# Meeting an Arginine-Rich Surface: A Nanobody on an Acyl-CoA Thioesterase

How can a small binding domain hold a surface crowded with positive charge? The target is an acyl-CoA thioesterase from unclassified Sarcina, and the site considered here is rich in arginine. A few acidic side chains sit among the arginines, and greasy patches lie alongside. A binder must balance the charges without bringing its own positive groups too close, and must also cover the greasy parts.

The binder is a nanobody, a single antibody domain that makes contact mainly through three loops, CDR1, CDR2 and CDR3. Structures and rankings alike are computed, not measured in any experiment, so whether these designs really bind is unknown.

Target sequence: MIEEEMMLKETVIQKANAFSAYNHIEMTVVKKDYAEVRLELVPESMNFRGTVHGGAYFTMADMCSGIVCRTDGRSYATQHASVEYLRAADGGVLTGRGRVIHRGRTSCVVEVRITTEEDKLVFIGTFQFACIGDKTKMVLPH

Starting nanobody: QVQLQESGGGLVQAGGSLRLSCAASGSRISLSYVGWYRQAPGKQREFVAISDKSEDFEAGSVKGRFTISRDNAKNTVYLQMNSLEPEDTAVYYCNVGGRVSFYWGQGTQVTVSA

Predicted starting complex, target first:
Amino acid sequence: MIEEEMMLKETVIQKANAFSAYNHIEMTVVKKDYAEVRLELVPESMNFRGTVHGGAYFTMADMCSGIVCRTDGRSYATQHASVEYLRAADGGVLTGRGRVIHRGRTSCVVEVRITTEEDKLVFIGTFQFACIGDKTKMVLPH
Amino acid sequence: QVQLQESGGGLVQAGGSLRLSCAASGSRISLSYVGWYRQAPGKQREFVAISDKSEDFEAGSVKGRFTISRDNAKNTVYLQMNSLEPEDTAVYYCNVGGRVSFYWGQGTQVTVSA
Repeated sequence: MIEEEMMLKETVIQKANAFSAYNHIEMTVVKKDYAEVRLELVPESMNFRGTVHGGAYFTMADMCSGIVCRTDGRSYATQHASVEYLRAADGGVLTGRGRVIHRGRTSCVVEVRITTEEDKLVFIGTFQFACIGDKTKMVLPH
Repeated sequence: QVQLQESGGGLVQAGGSLRLSCAASGSRISLSYVGWYRQAPGKQREFVAISDKSEDFEAGSVKGRFTISRDNAKNTVYLQMNSLEPEDTAVYYCNVGGRVSFYWGQGTQVTVSA
């Protein structure tokens, strides 16, 4: 499977993912065991103190880690995530970068790091997935 | 191109201290992010500490006990581990890189006895 085919497949999956689109998160890179996502911050991304909502970081990382685990063509469900909120941010563009740190027969573990345009860490998360099938299944929107 | 060698692991009693070292070598070394991870038997690899260009961060489970540091002249990253507990028993891995580059060491065993 070449990277162009991975990107095409994941684009179809992300069309069914209205929640990510609602949150202004876009996929920018997909390759084997790696992905990048981008969030251009808007006022709705902020909490009441004017800094990025913790949920925005998590949504970004969850999407990114899901893309990464599916790059082997299999189907997965999230089992567990452990996250650290490292630094506040208040504007600009966030980049999430996910990498597989373990891939086995029945599981996949992905680490996601989120950084500012200045390469400052704002979030780190480790996402554990259970493999639930040999091929990714999609539910098309109505 | 970049090689990482961890050292400083071993057996220590609960409450003791160890200092791990990670020496980086290669023709091009850019160390924007330096960090430590660990993996206990039967567990997933987990975050322990990381340093970016500005600040150091530790996982909540080790905060106040472990400190990451580096010596740029020696291209070496350290993890000072104090007040060790049996739950800290794991293989500890050094991780270094920038935005794109991402390198793991081979790991060093830390065993904390009760």

Residues are numbered sequentially along each chain shown, not by an antibody scheme. In the starting model, CDR2 brings Asp52 and Glu55 to target Arg87, while Phe57 lies against target Leu86 and Arg87. Tyr33 of CDR1 reaches target Asp119 and Leu121. In CDR3, binder Arg99 pairs with target Asp119, and Phe102 rests on target Arg99 and Arg113. This design is the first reference; each round is compared with the best design so far.

## Acids of CDR2 and the arginine of CDR3

What happens when D52E and R99P are made together? Asp52 forms a salt bridge with target Arg87, hydrogen-bonds to the backbone of target Leu121 and packs against that leucine. Binder Arg99 pairs with target Asp119, though it also lies near the like charge of target Arg97. The double mutant ranks far lower, and the reference stays. The model finds no dependable placement for it, so its contacts cannot be read. Proline cannot supply arginine's positive charge, which may contribute, but the two mutations are not separated.

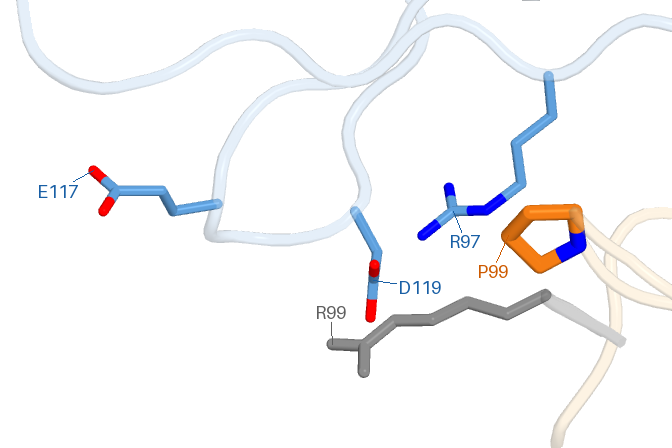
R99P laid onto the earlier design's pose, with target Arg97, Glu117 and Asp119. Here and below, any dashes link polar atoms that lie close in one sampled model; a bond that most other predictions lack is treated as absent in the text.

Does the interface tolerate E55R with R99S? Glu55 forms a salt bridge with target Arg87, and binder Arg99 has the contacts just described. Predicted affinity decreases sharply, and the reference is kept. Again the placement is too uncertain to interpret. E55R would set a positive charge where a negative one faced an arginine, a likely source of repulsion, but the share of each mutation remains unknown.

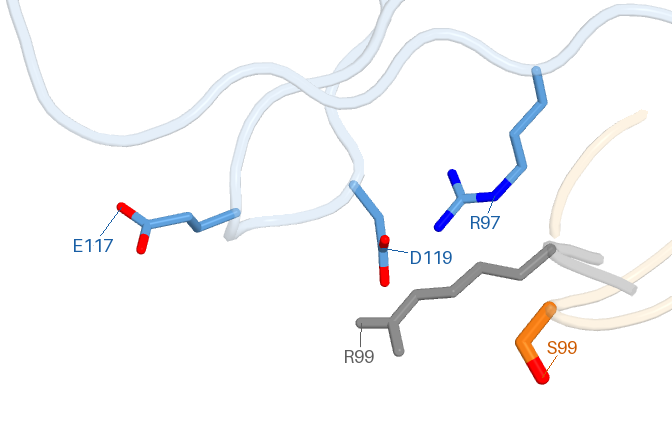
R99S laid onto the earlier design's pose, with target Arg97, Glu117 and Asp119.

## The tip of CDR3

Gly97 has no steady contact with the target. What does G97D do there? This variant comes out ahead in the prediction and becomes the new reference. Asp97 forms salt bridges with target Arg99 and Arg113. Elsewhere, Tyr33 gains a hydrogen bond to and packing against target Asp119, and Lys53 gains a salt bridge with it; binder Arg99 loses its packing on Asp119, and Val100 its backbone hydrogen bond to target Arg99. An acid placed between two arginines probably accounts for much of the gain.

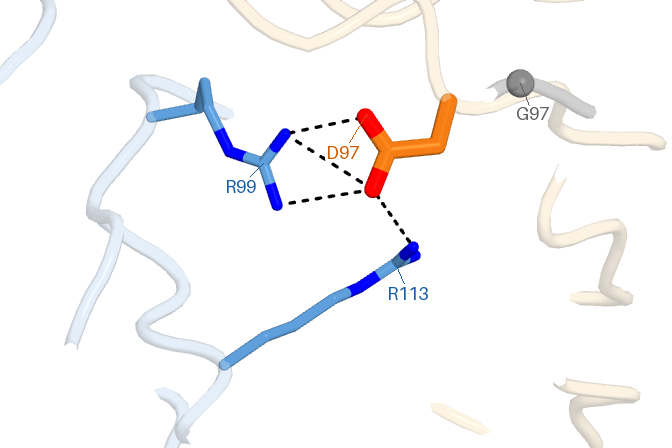
G97D, with target Arg99 and Arg113.

Val100 now packs on target Tyr34. Would the more rigid V100P suit this position? It ranks higher, and the reference moves on to include it. Pro100 keeps the packing on Tyr34 and makes a backbone hydrogen bond to target Arg99. Binder Arg99 loses its own backbone bond to that residue and now sits near its like charge. Proline's restricted backbone may help hold the loop in a suitable shape, though the contacts alone don't prove it.

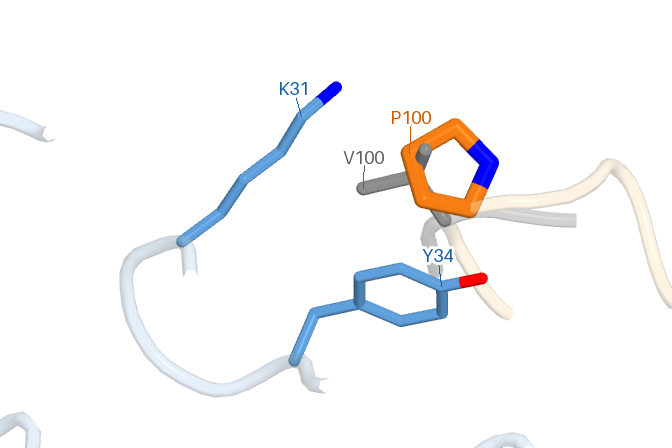
V100P, with target Lys31 and Tyr34.

Phe102 packs on target Arg99 and Arg113. What does a hydroxyl add in F102Y? Very little in the ranking: the variant comes out level with the reference, which is unchanged. Yet Tyr102 keeps both packing contacts, adds target Ile101, and hydrogen-bonds to target Glu111 and Arg113. Perhaps the cost of stripping water from the polar hydroxyl offsets the new bonds.

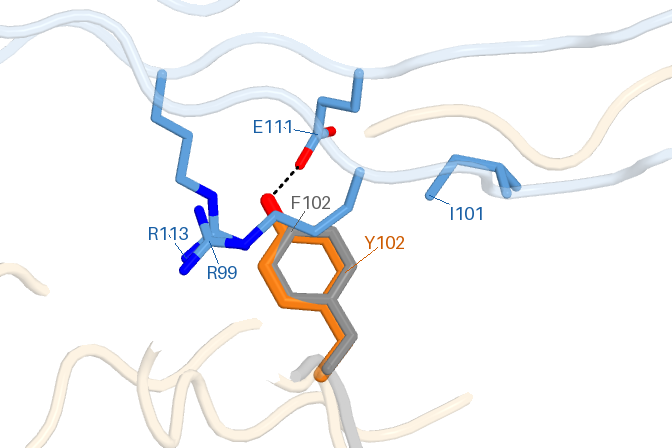
F102Y, with target Arg99, Ile101, Glu111 and Arg113.

## Two aromatic anchors

Can F57K and F102W be accommodated together? Phe57 in CDR2 packs on target Leu86 and Arg87; Phe102 in CDR3 covers target Arg99 and Arg113. The pair falls far behind in the prediction, leaving the reference in place. Lys57 still packs on its two neighbors and bonds to the backbone of Leu86, but its charge lies near that of Arg87. Trp102 keeps its arginine contacts and adds Glu111. Asp52 loses packing on target Leu121, and Pro100 loses Tyr34. Like-charge repulsion at position 57 is a plausible contributor, but neither mutation can be blamed alone.

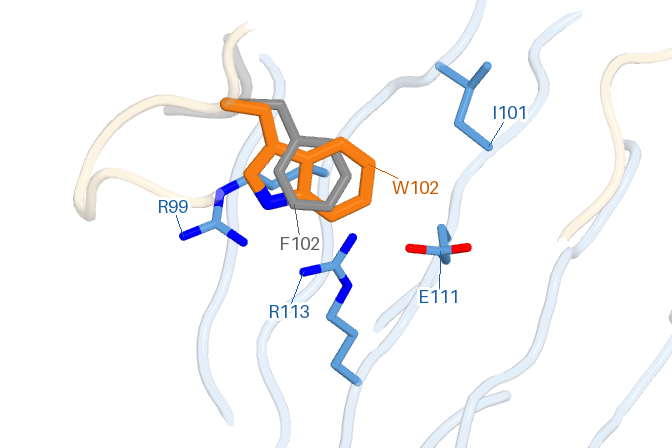
F102W, with target Arg99, Ile101, Glu111 and Arg113.

If position 57 stays aromatic but grows, as in F57W, is the packing of Phe57 on target Leu86 and Arg87 enough to preserve the ranking? It is not: F57W ranks far lower, and the reference carries on without it. Trp57 touches the same two residues, so the contacts don't explain the drop. The larger ring system may simply fit less comfortably.

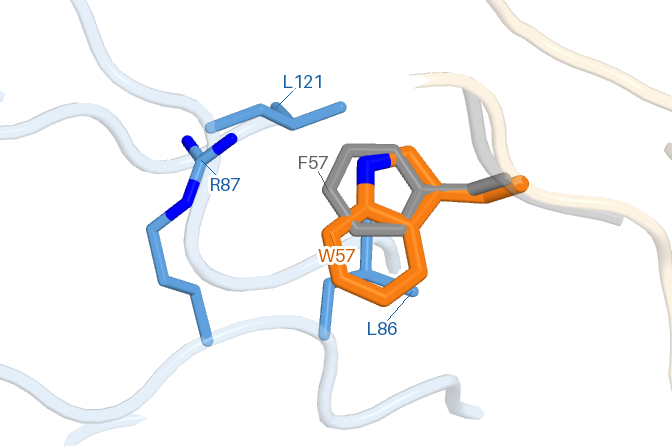
F57W, with target Leu86, Arg87 and Leu121.

## CDR1 and its neighbor in CDR2

Ser32 in CDR1 makes no steady contact. With target Asp119 nearby, does S32K help? The mutation comes out behind, and the reference is retained. Lys32 does pack against Asp119, but no salt bridge appears. Since Lys53 and binder Arg99 already pair with that aspartate, another positive side chain may be redundant.

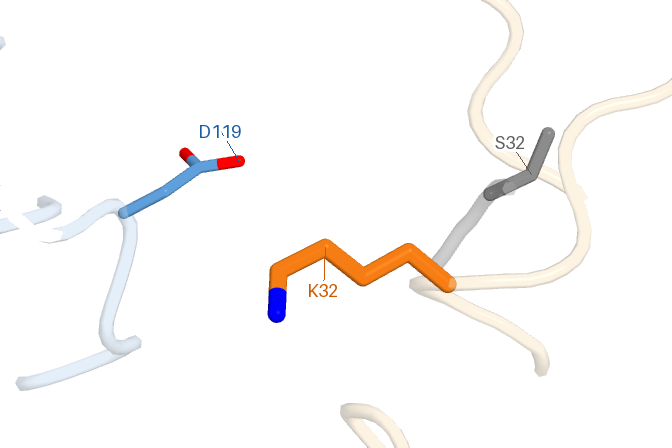
S32K, with target Asp119.

Ser54 in CDR2 hydrogen-bonds to target Lys120. Can the larger, still polar side chain of S54N take over? Predicted affinity decreases greatly, so Ser54 remains in the reference. Asn54 has no steady target contact. Its extra size may disfavor the serine's arrangement, although losing one hydrogen bond hardly seems enough to explain so large a fall.

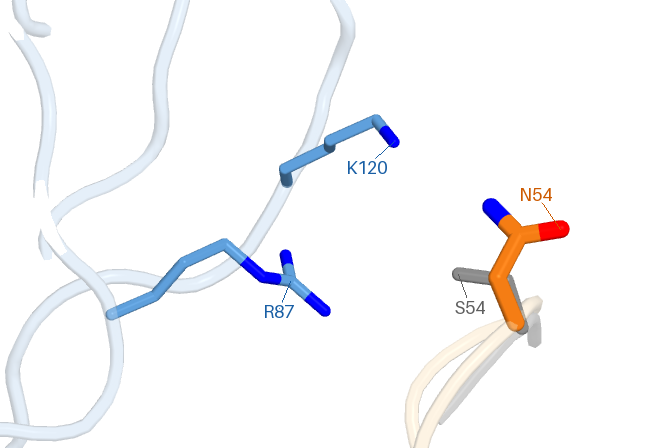
S54N, with target Arg87 and Lys120.

What if Y33L removes an aromatic from CDR1 while F102D puts an acid in CDR3? Tyr33 packs on target Thr115, Asp119 and Leu121, and hydrogen-bonds to both the side chain and backbone of Asp119. Phe102 packs on target Arg99 and Arg113. Together the mutations rank far lower, and neither is carried forward. Leu33 keeps only slight contact with Arg113 and Leu121. Asp102 forms salt bridges with Arg99 and Arg113 but sits near the like charge of Glu111. Phe57 gains packing on Leu121, while Ile50 loses Ile124 and Asp52 loses Leu121. Leucine cannot replace tyrosine's hydrogen bonds, a likely part of the loss, but the two effects stay entangled.

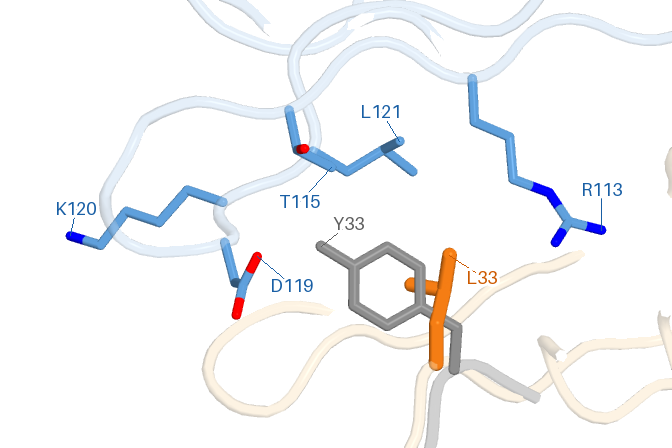
Y33L, with target Arg113, Thr115, Asp119, Lys120 and Leu121.

## CDR3 revisited

How does F102Y fare when S101V accompanies it? Ser101 has no steady target contact, and Phe102 packs on target Arg99 and Arg113. The pair comes out ahead, and both mutations enter the reference. Val101 also lacks a steady contact, while Tyr102 packs on Arg99, Ile101 and Arg113 and bonds to Glu111 and Arg113, as it did alone. Because F102Y by itself was level with the same earlier design, the gain seems to need Val101, alone or in combination. The contacts don't say why; valine may favor a helpful loop shape.

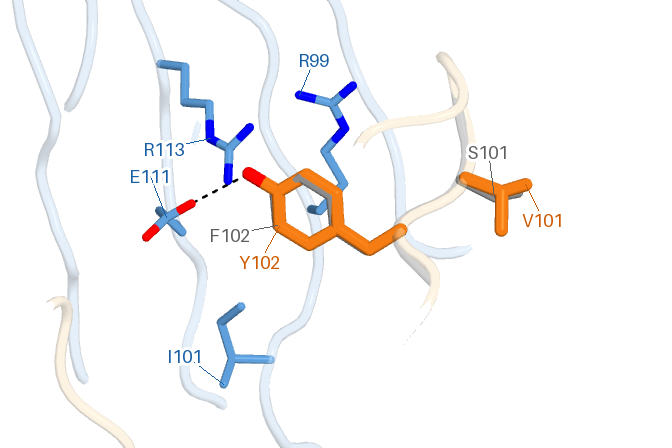
S101V and F102Y, with target Arg99, Ile101, Glu111 and Arg113.

Is any positive side chain sufficient at position 99, or does R99K change the balance? Binder Arg99 forms a salt bridge with target Asp119 and packs on target Arg97, despite like charges at target Arg97 and Arg99. R99K ranks lower, and the reference keeps arginine. Lys99 retains the salt bridge and still lies near Arg97's charge, but loses the packing on it. Arginine's broader, flatter end group probably suits that contact better.

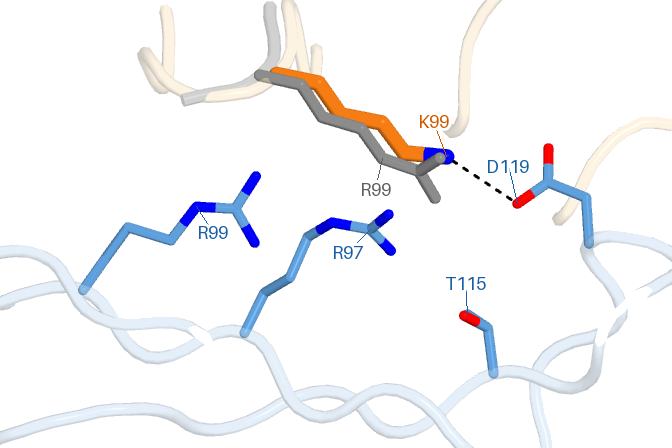
R99K, with target Arg97, Arg99, Thr115 and Asp119.

## The center of CDR2

Asp52 pairs with target Arg87, bonds to the backbone of target Leu121 and packs on that residue. What becomes of this anchor in D52Y? The prediction puts the variant far behind, and the reference stands. Tyr52 instead hydrogen-bonds to target Asp119. Tyr33 loses its packing on Thr115 and Asp119 and its bond to the Asp119 backbone. Tyrosine has no negative charge to answer Arg87, which likely accounts for part of the loss.

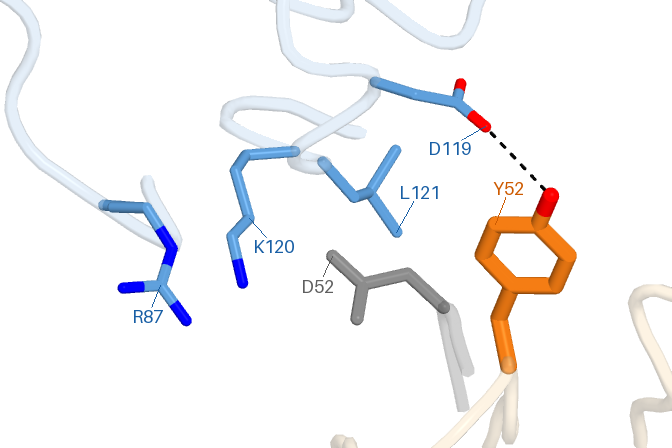
D52Y, with target Arg87, Asp119, Lys120 and Leu121.

Next door, Lys53 forms a salt bridge with target Asp119. Can the loop do without it, as in K53P? Predicted affinity decreases, and Lys53 is retained. Pro53 makes no steady contact; Tyr33 also loses Thr115, and Asp52 its packing on Leu121. The missing positive charge is a reasonable explanation, though proline may disturb the loop as well.

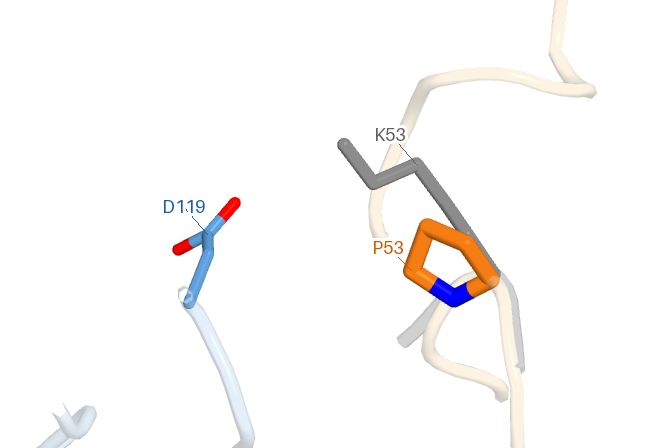
K53P, with target Asp119.

## The far edge of CDR2

Phe57 now packs on target Leu86, Arg87 and Leu121, while Ala59 only grazes target Glu84. What follows from F57V with A59K? The double mutant ranks far lower, so the reference is unchanged. No reliable placement emerges from which to read contacts. Valine offers less surface than phenylalanine, which may weaken the packing, but the effect of Lys59 cannot be separated.

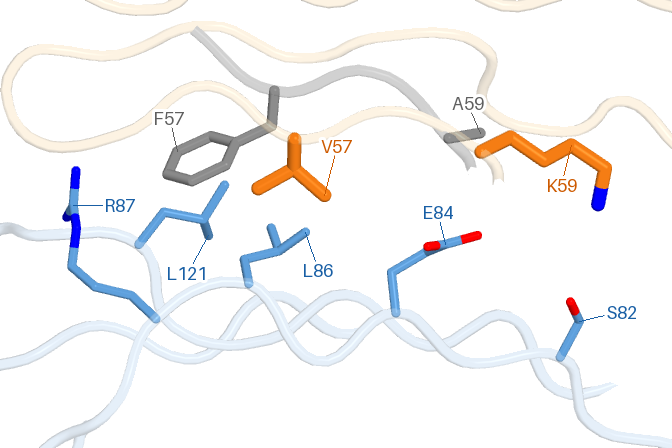
F57V and A59K laid onto the earlier design's pose, with target Ser82, Glu84, Leu86, Arg87 and Leu121.

The same two positions can change differently: what do F57A and A59P do to Phe57's packing and Ala59's light touch on Glu84? They too come out far behind, and both original residues stay in the reference. The binding pose is again unclear. Alanine removes the aromatic ring altogether, a probable loss of packing, while the contribution of Pro59 is unresolved.

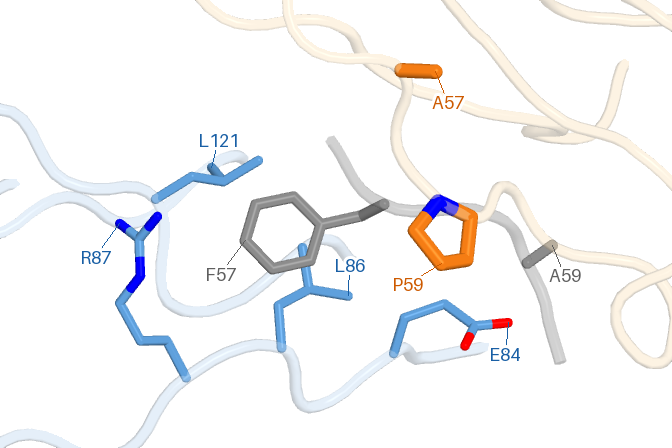
F57A and A59P laid onto the earlier design's pose, with target Glu84, Leu86, Arg87 and Leu121.

## Fine fit in CDR2

Ile50 packs on target Arg113, Leu121 and Ile124. Does I50L, equally greasy and similar in size, do the same job? It ranks lower, leaving isoleucine in the reference. Leu50 packs only on Leu121. The different branching probably fits this pocket less well, even though the greasy character is unchanged.

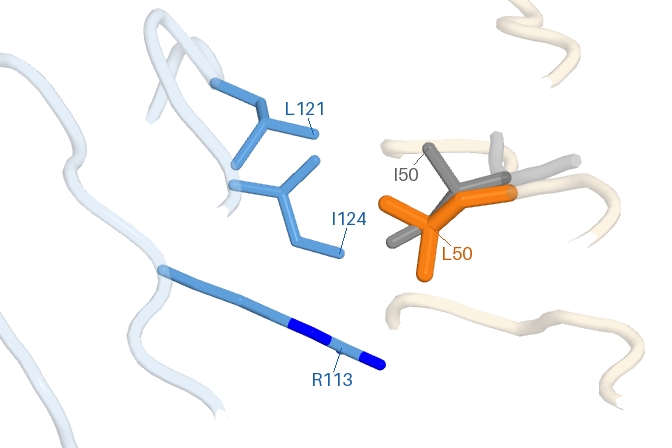
I50L, with target Arg113, Leu121 and Ile124.

Glu55 packs on target Arg87 and forms a salt bridge with it. Does shortening the side chain by E55D matter? The ranking is about the same, and the reference keeps glutamate. Asp55 preserves both the packing and the salt bridge, so retaining the negative charge appears sufficient here.

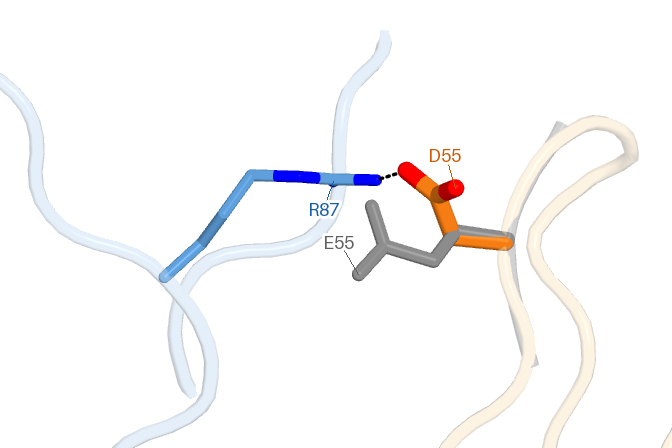
E55D, with target Arg87.

## The whole interface

The overall best design carries G97D, V100P, S101V and F102Y, all in CDR3, and ranks far above the starting nanobody.

Final nanobody: QVQLQESGGGLVQAGGSLRLSCAASGSRISLSYVGWYRQAPGKQREFVAISDKSEDFEAGSVKGRFTISRDNAKNTVYLQMNSLEPEDTAVYYCNVDGRPVYYWGQGTQVTVSA

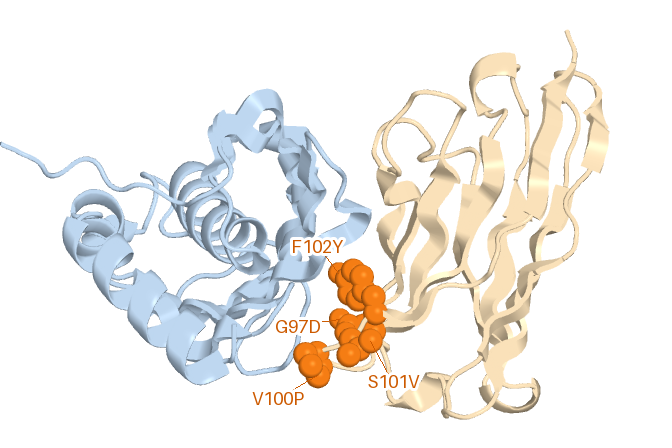
The whole final complex, target pale blue and binder pale orange, with the side chains that differ from the start as orange spheres.

## What this target wants from a binder

The predictions favor acids facing the target's arginines. Asp97 serves Arg99 and Arg113, while Asp52 and position 55 serve Arg87. Position 55 accepts either aspartate or glutamate; at 52, tyrosine fares badly, and glutamate has been seen only beside R99P.

Positive charge is favored where it meets target Asp119: lysine at 53 and arginine at 99, with lysine at 99 a weaker substitute. Adding lysine at 32 is not favored, despite the same acidic neighbor.

For the greasy and aromatic contacts, the predictions favor isoleucine at 50 and phenylalanine at 57. Tryptophan at 57 fails alone; lysine, valine and alanine there appear only in combinations that rank far lower. Tyrosine at 33 both packs and hydrogen-bonds, but its replacement by leucine was never isolated. Position 102 accepts phenylalanine or tyrosine about equally on its own, while tryptophan and aspartate remain unresolved.

Small Ser54 is preferred to asparagine, and Pro100 to valine. Val101 appears useful alongside Tyr102, for reasons the contacts don't show. The broader lesson is to match charge first, then respect shape: a new contact, or even an unchanged set of contacts, does not guarantee a better prediction.